# Design review: a minibinder against Morchella gamma-glutamylcyclotransferase

The target was gamma-glutamylcyclotransferase from Morchella.

Target sequence: MSSLPRTYYFAYGSNLWRTQMRQRCPQSTLIGTGLLPSYCWFIYTRGYANIRSSAPDDCYGVVYSLTDTDIALLDGYEGAPYVYERVLRDVQMLDDGRVLRCVVYIDRNVKEGVVREEYIKKINDGLKDAYEIPEWWIKRYVRPYVPAVA

Starting binder sequence: MKIRIEDIKDIKTNEQFNDFIDAAIESGLYDGEDIEGDYVDLDEVNPDADHMPTFDEVIEYARKEGLIQ

Modelled complex:
Amino acid sequence: MSSLPRTYYFAYGSNLWRTQMRQRCPQSTLIGTGLLPSYCWFIYTRGYANIRSSAPDDCYGVVYSLTDTDIALLDGYEGAPYVYERVLRDVQMLDDGRVLRCVVYIDRNVKEGVVREEYIKKINDGLKDAYEIPEWWIKRYVRPYVPAVA
Amino acid sequence: MKIRIEDIKDIKTNEQFNDFIDAAIESGLYDGEDIEGDYVDLDEVNPDADHMPTFDEVIEYARKEGLIQ
Repeated sequence: MSSLPRTYYFAYGSNLWRTQMRQRCPQSTLIGTGLLPSYCWFIYTRGYANIRSSAPDDCYGVVYSLTDTDIALLDGYEGAPYVYERVLRDVQMLDDGRVLRCVVYIDRNVKEGVVREEYIKKINDGLKDAYEIPEWWIKRYVRPYVPAVA
Repeated sequence: MKIRIEDIKDIKTNEQFNDFIDAAIESGLYDGEDIEGDYVDLDEVNPDADHMPTFDEVIEYARKEGLIQ
């Protein structure tokens, strides 16, 4: 069993959906909702969530604490390092304003695309779970790409 | 997305494969429904993941399915 320094992970895509996150990373624990400053959320050419550097924009998501085993599993689900790459970024927590250094998965391809049909439900279920993410942000940044599911 | 085995025969690396996939999406190479010859349905390679598969994953799947040696 690996030692327990825990890794913080900022999720902004389908891993907002807690049911999926528990299945993918069984030892993960939810820390809370966070804000990644100066990043713009979008759907990129491959049809999944991505973010790109953008000074006027902020990206909301949730932060999980992961074990070493969890992060290894997560790399597989992200296709890392060949599809999404792990980077480290500072995320400001909504509850108390503290800053956590988090793993974030970003694809270098920043061209916009069309959401995959099967991904829509995952995003909407994730946004329902992440209820502290402001509706104005969802409307401004997510809804241009991902319709609400009835 | 279905991709034709012939179109990736000269690809050797994950980086080359990523470049090919991105170009194919941008050009609409596979937007039609007719695929001539053997193909891989990328949705079947990693159905539980929220990313398109890596080259290594596609090759492993294709071997398992008997589409390549």

Every structure and effect described here was predicted by computation rather than measured.

## Round 1: D19->E

The mutation D19->E, in the binder's first helix, was predicted to be beneficial and entered the working design. It lengthened the side chain while keeping the negative charge. Neither residue made a lasting contact with the target, so the contacts did not explain the gain.

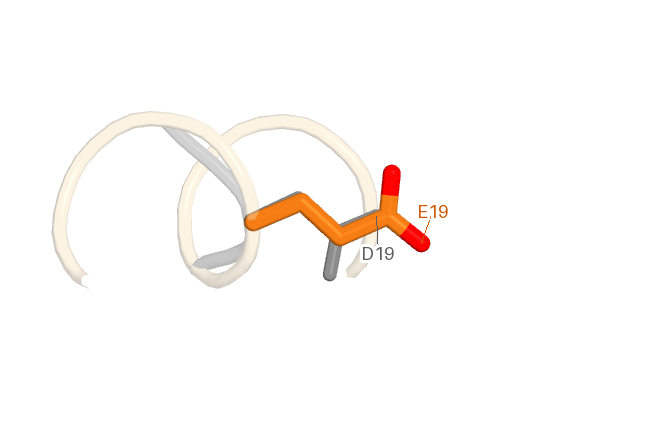
D19->E, with the old side chain gray and the new one orange; target residues, blue in other close-ups, are too distant to appear. The close-ups each come from a single predicted structure, whose polar contacts are dashed; only those that persist from model to model count as bonds in the text.

## Round 2: T54->V

In the binder's loop, T54->V was predicted to be strongly deleterious and was dropped. Threonine had rested against target G79 and Y82, whereas the valine variant could not be placed reliably. The two side chains are similar in size, which suggested that the hydroxyl mattered, perhaps for loop shape.

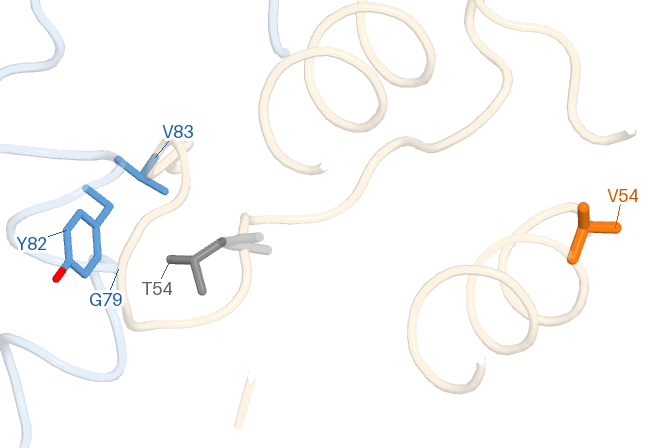
T54->V laid onto the earlier design's pose, with target G79, Y82 and V83.

## Round 3: I21->V

Shortening a first-helix side chain with I21->V was predicted to be neutral, so isoleucine stayed. Both residues only grazed target R46, and the extra carbon apparently contributed little.

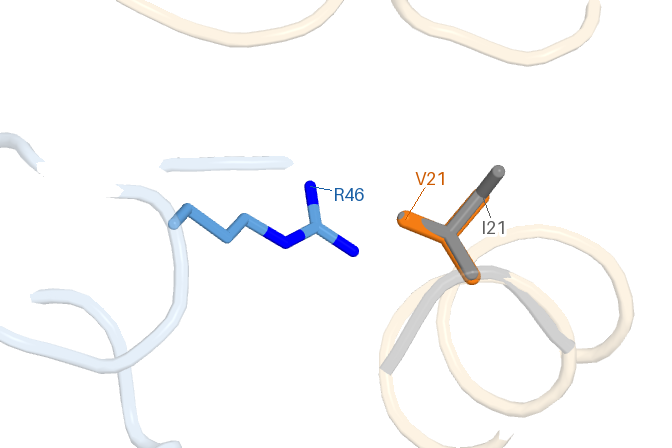
I21->V beside target R46.

## Round 4: D43->Q

The loop mutation D43->Q was predicted to be strongly deleterious and was discarded. Aspartate had formed a salt bridge with target R116, despite lying near the like charge of target E118. Glutamine left no dependable binding mode, suggesting that the attraction had outweighed the repulsion.

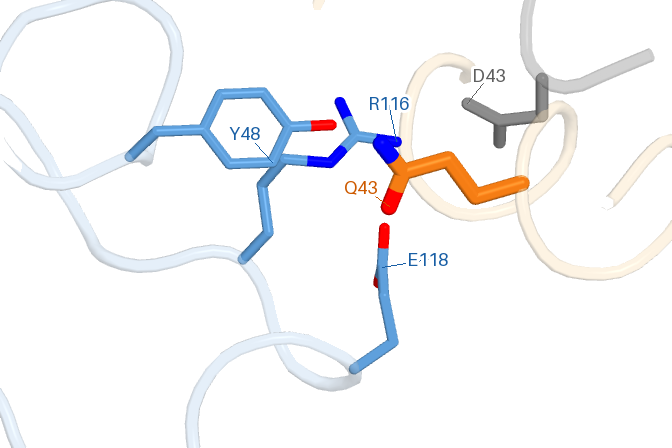
D43->Q laid onto the earlier design's pose, with target Y48, R116 and E118.

## Round 5: D43->S

At the same position, D43->S was also predicted to be strongly deleterious, and D43 remained. Serine is small and polar but cannot form the salt bridge to target R116, and the binder's placement was again uncertain. Two uncharged replacements of different sizes now pointed to a need for the carboxylate.

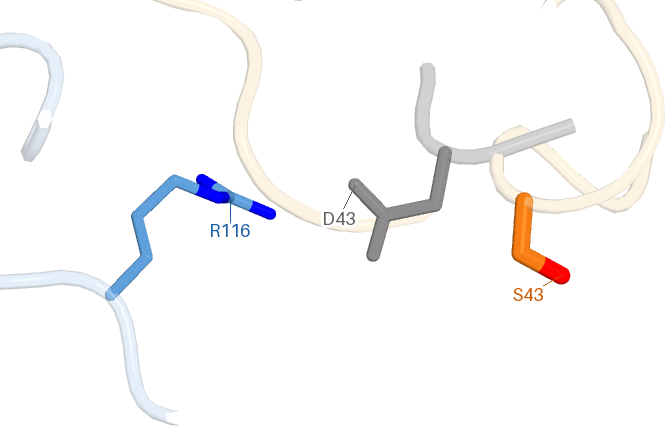
D43->S beside target R116.

## Round 6: N14->L

N14->L, in the first helix, was rejected after a strongly deleterious prediction. Asparagine had packed against target Y82. Although leucine often suits an aromatic neighbor, no convincing complex emerged, so this position may have needed asparagine's polarity or flat amide.

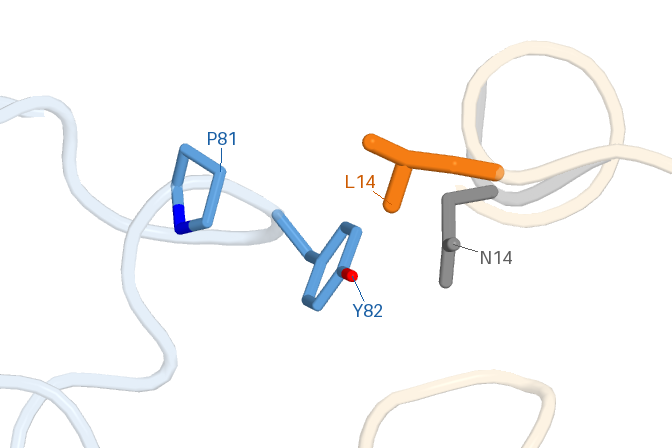
N14->L with target P81 and Y82.

## Round 7: N18->M, D22->N and E26->Y

Together, the first-helix mutations N18->M, D22->N and E26->Y were predicted to be strongly deleterious, and none was kept. Binder N18 had hydrogen-bonded to target R46 and the backbone of target Y82. Binder D22 had formed a salt bridge with target R46 and a hydrogen bond with target N109, while binder E26 had paired with target K111. The variant had no trustworthy pose, plausibly because this polar network was disrupted, but no single mutation could be blamed.

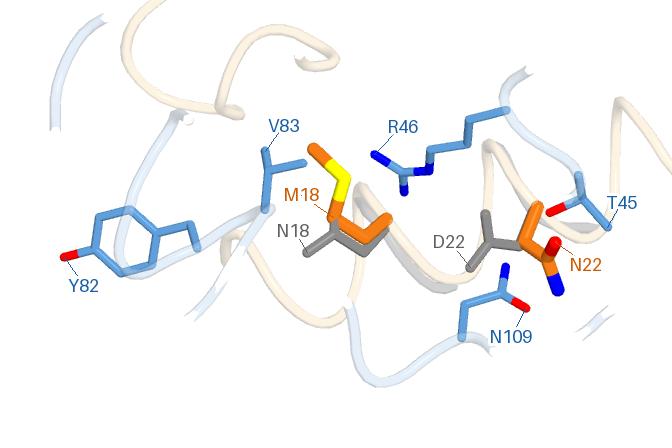
N18->M and D22->N laid onto the earlier design's pose, with target R46, Y82 and N109.

## Round 8: N18->D

The prediction for N18->D was strongly deleterious, so asparagine stayed. Aspartate gained salt bridges to target R46 and R108, but lost the hydrogen bond to the target Y82 backbone and lay near negatively charged target D107. Elsewhere, binder E15 lost its salt bridge to target R108, and binder I25 and D50 stopped packing against target R46 and K122, respectively. The new charge seemed to disturb more than it secured.

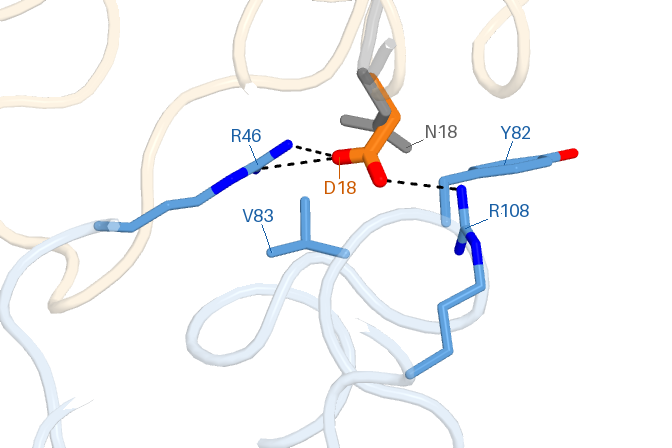
N18->D with target R46, Y82, V83 and R108.

## Round 9: H51->R

The loop mutation H51->R was predicted to be strongly beneficial and joined the working design. Like histidine, arginine hydrogen-bonded to the backbone of target G76 and Y77 and lay against target Y77, E78, G79, V83 and Y84. It lost a hydrogen bond to the target G79 backbone, so the contacts alone did not account for the gain. Its positive charge may have suited the backbone carbonyls and nearby target E78, although no salt bridge appeared.

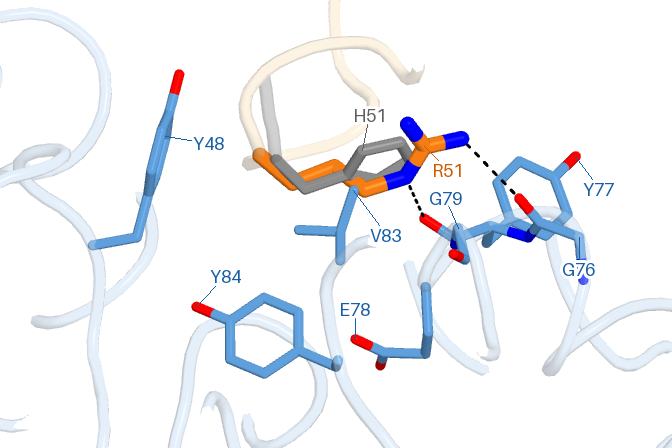
H51->R with target G76, Y77, E78, G79, V83 and Y84.

## Round 10: N18->Y

N18->Y was predicted to be deleterious and was set aside. Tyrosine exchanged hydrogen bonds to target R46 and the target Y82 backbone for packing against target R46 and V83. Binder N14, I25 and R51 also lost their packing against target Y82, R46 and Y77, respectively, as though the ring had pushed the surfaces apart.

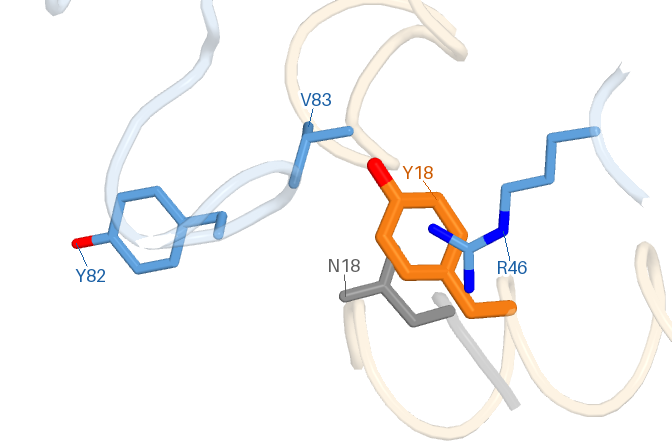
N18->Y with target R46, Y82 and V83.

## Round 11: P53->V

Changing the loop with P53->V was predicted to be strongly deleterious, and proline was retained. It had only brushed target V83, yet without it the binder could not be positioned with confidence. Proline's restricted backbone may have held its neighbors in a shape that fitted the target.

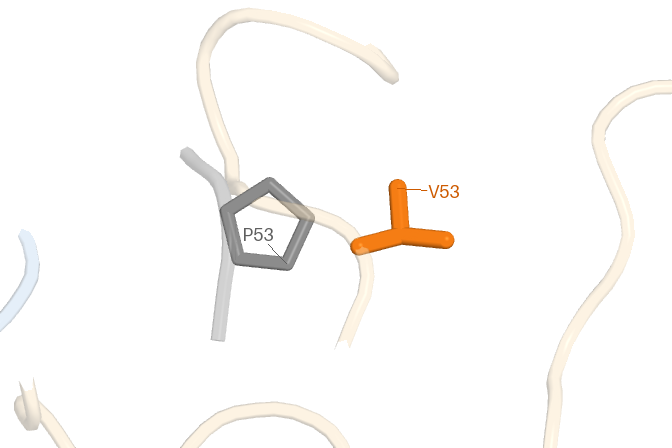
P53->V laid onto the earlier design's pose, with no target residue near enough to draw.

## Round 12: E26->Y

On its own, E26->Y was predicted to be deleterious and was not adopted. Glutamate had both packed against target K111 and formed a salt bridge with it, whereas tyrosine made only glancing contact. A rigid ring probably followed the lysine less well than a flexible side chain.

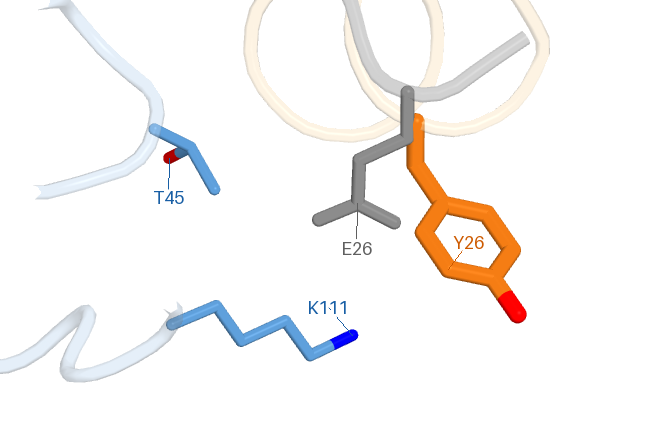
E26->Y with target T45 and K111.

## Round 13: I35->F, D38->N and M52->L

The loop mutations I35->F, D38->N and M52->L were predicted to be beneficial as a group, and all entered the working design. Binder positions 35 and 38 had no persistent target contact before or after, and leucine lay against target R46 as methionine had. The contacts left the gain unexplained, and it could not be assigned to one mutation.

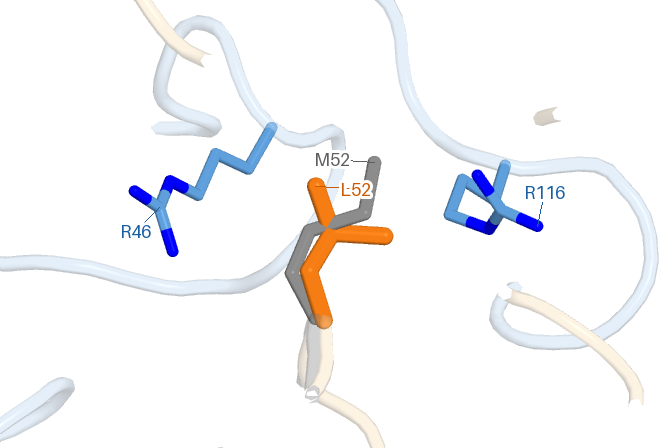
M52->L with target R46 and R116.

## Round 14: D48->N

Removing a loop charge with D48->N was predicted to be neutral, and the working design kept D48. Both residues hydrogen-bonded to target R24 through their own backbone, which probably explained why the side-chain change mattered little.

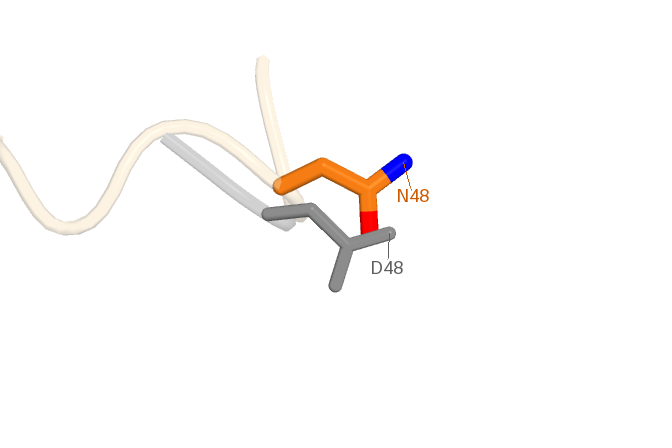
D48->N, with no target residue near enough to draw.

## Round 15: L52->P

L52->P drew a deleterious prediction, so leucine stayed. Proline kept the packing against target R46 and added target Y48 and V83, while binder I21, A49 and D50 gained contacts with target R46, R24 and S14, respectively. However, binder N18 lost its hydrogen bond to target R46, and binder E26 its packing against target K111. The stiffer loop may have shifted the binder into a broader but poorer fit.

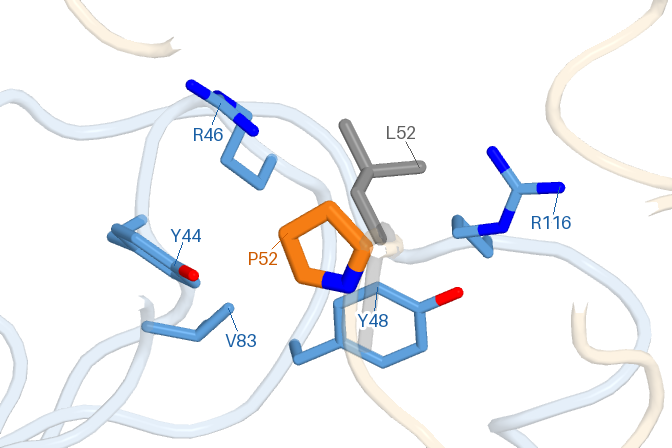
L52->P with target R46, Y48 and V83.

## Round 16: I5->L, N18->S and I59->V

Combined, I5->L, N18->S and I59->V were predicted to be neutral and were not carried forward. Binder positions 5, in a loop, and 59, in the second helix, made no stable target contact in either form. Serine lost the bond to the target Y82 backbone but hydrogen-bonded to target R46 through both side chain and backbone. A small, uncharged polar residue thus seemed acceptable, though the mutations could have offset one another.

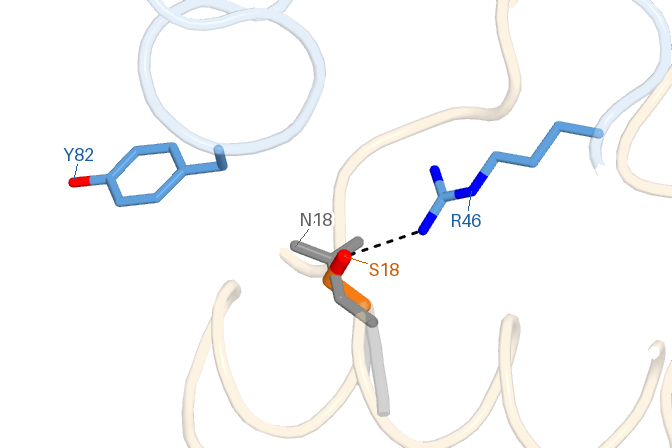
N18->S with target R46 and Y82.

## Round 17: D43->E, A49->V and R51->G

The loop combination D43->E, A49->V and R51->G was predicted to be strongly deleterious and was discarded. Binder D43 had paired with target R116, binder A49 had skimmed target R24 and Y77, and binder R51 had engaged target G76 through G79 and V83. No reliable complex remained. Losing arginine's side chain was a plausible cause, but the longer acid or bulkier valine could also have contributed.

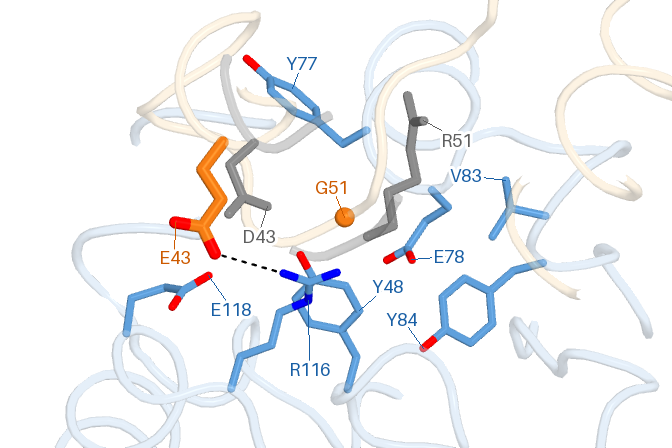
R51->G and D43->E with target Y77, E78, V83, R116 and E118.

## Round 18: E26->Q

E26->Q was predicted to be neutral, leaving the working design unchanged. Glutamine gave up the salt bridge with target K111 but still packed against it. Since tyrosine had lost both, packing appeared to matter more than charge here.

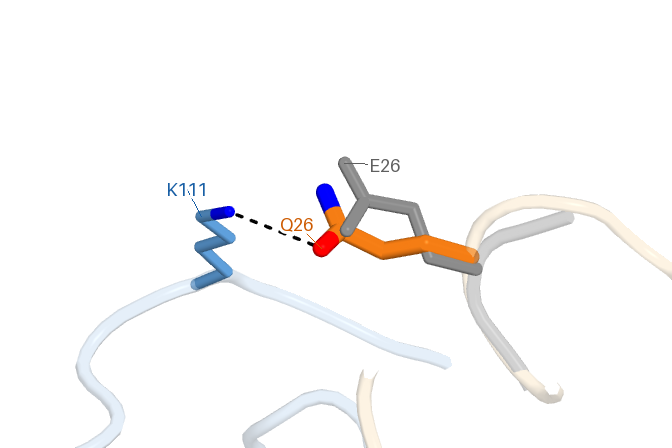
E26->Q beside target K111.

## Round 19: R51->D

The charge reversal R51->D was predicted to be strongly deleterious and was rejected. Arginine had hydrogen-bonded to the backbone of target G76 and Y77, while the aspartate variant found no well-defined pose. A short carboxylate cannot donate hydrogen bonds to carbonyls, and target E78 may also have repelled it.

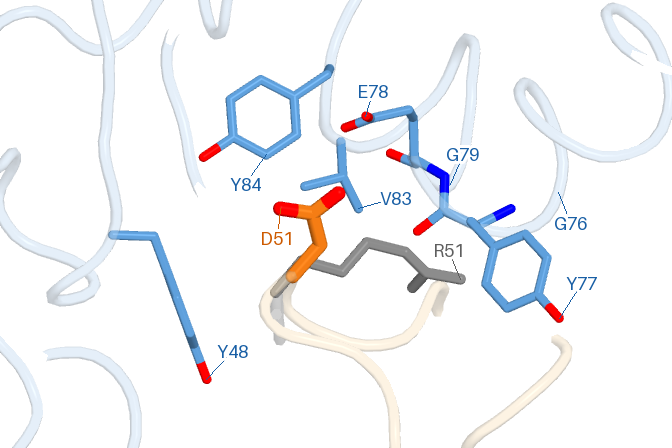
R51->D laid onto the earlier design's pose, with target G76, Y77, E78 and G79.

## The final design and what the target wants

The best design came from round 13 and carried D19->E, I35->F, D38->N, H51->R and M52->L. Together these were predicted to be strongly beneficial relative to the start, and the interface was modelled with confidence.

Final binder sequence: MKIRIEDIKDIKTNEQFNEFIDAAIESGLYDGEDFEGNYVDLDEVNPDADRLPTFDEVIEYARKEGLIQ

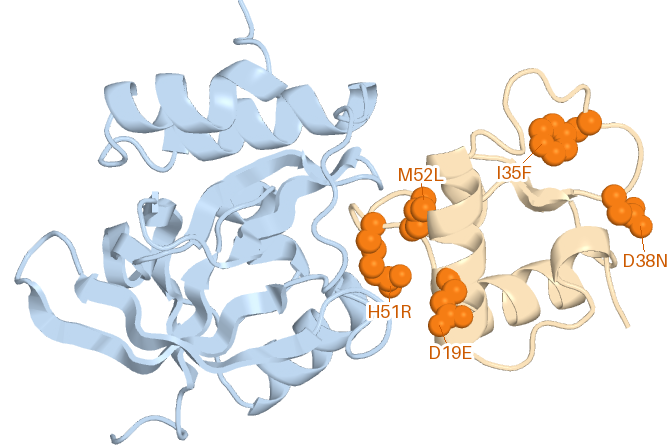
The final complex, with the target pale blue, the binder pale orange and side chains that differ from the start as orange spheres.

In the binder's loop, the predictions favored arginine at 51 against target G76 through G79, aspartate at 43 opposite target R116, leucine or methionine at 52, proline at 53 and threonine at 54. Binder D50 was never mutated, but its salt bridges to target R24 and K122 and hydrogen bonds to target S14 and Q20 suggested an anchor.

Along the binder's first helix, they favored asparagine at 14 beside target Y82, a small, uncharged hydrogen-bonding residue at 18 facing target R46, and glutamate or glutamine at 26 against target K111. Binder D22 and I25 also engaged target R46, though neither was tested alone.

The predictions argued against uncharged residues at binder position 43, aspartate at 18 or 51, tyrosine at 18 or 26, and adding proline at 52 or removing it at 53. They also disfavored trading polar N14 or T54 for hydrophobic residues of similar size.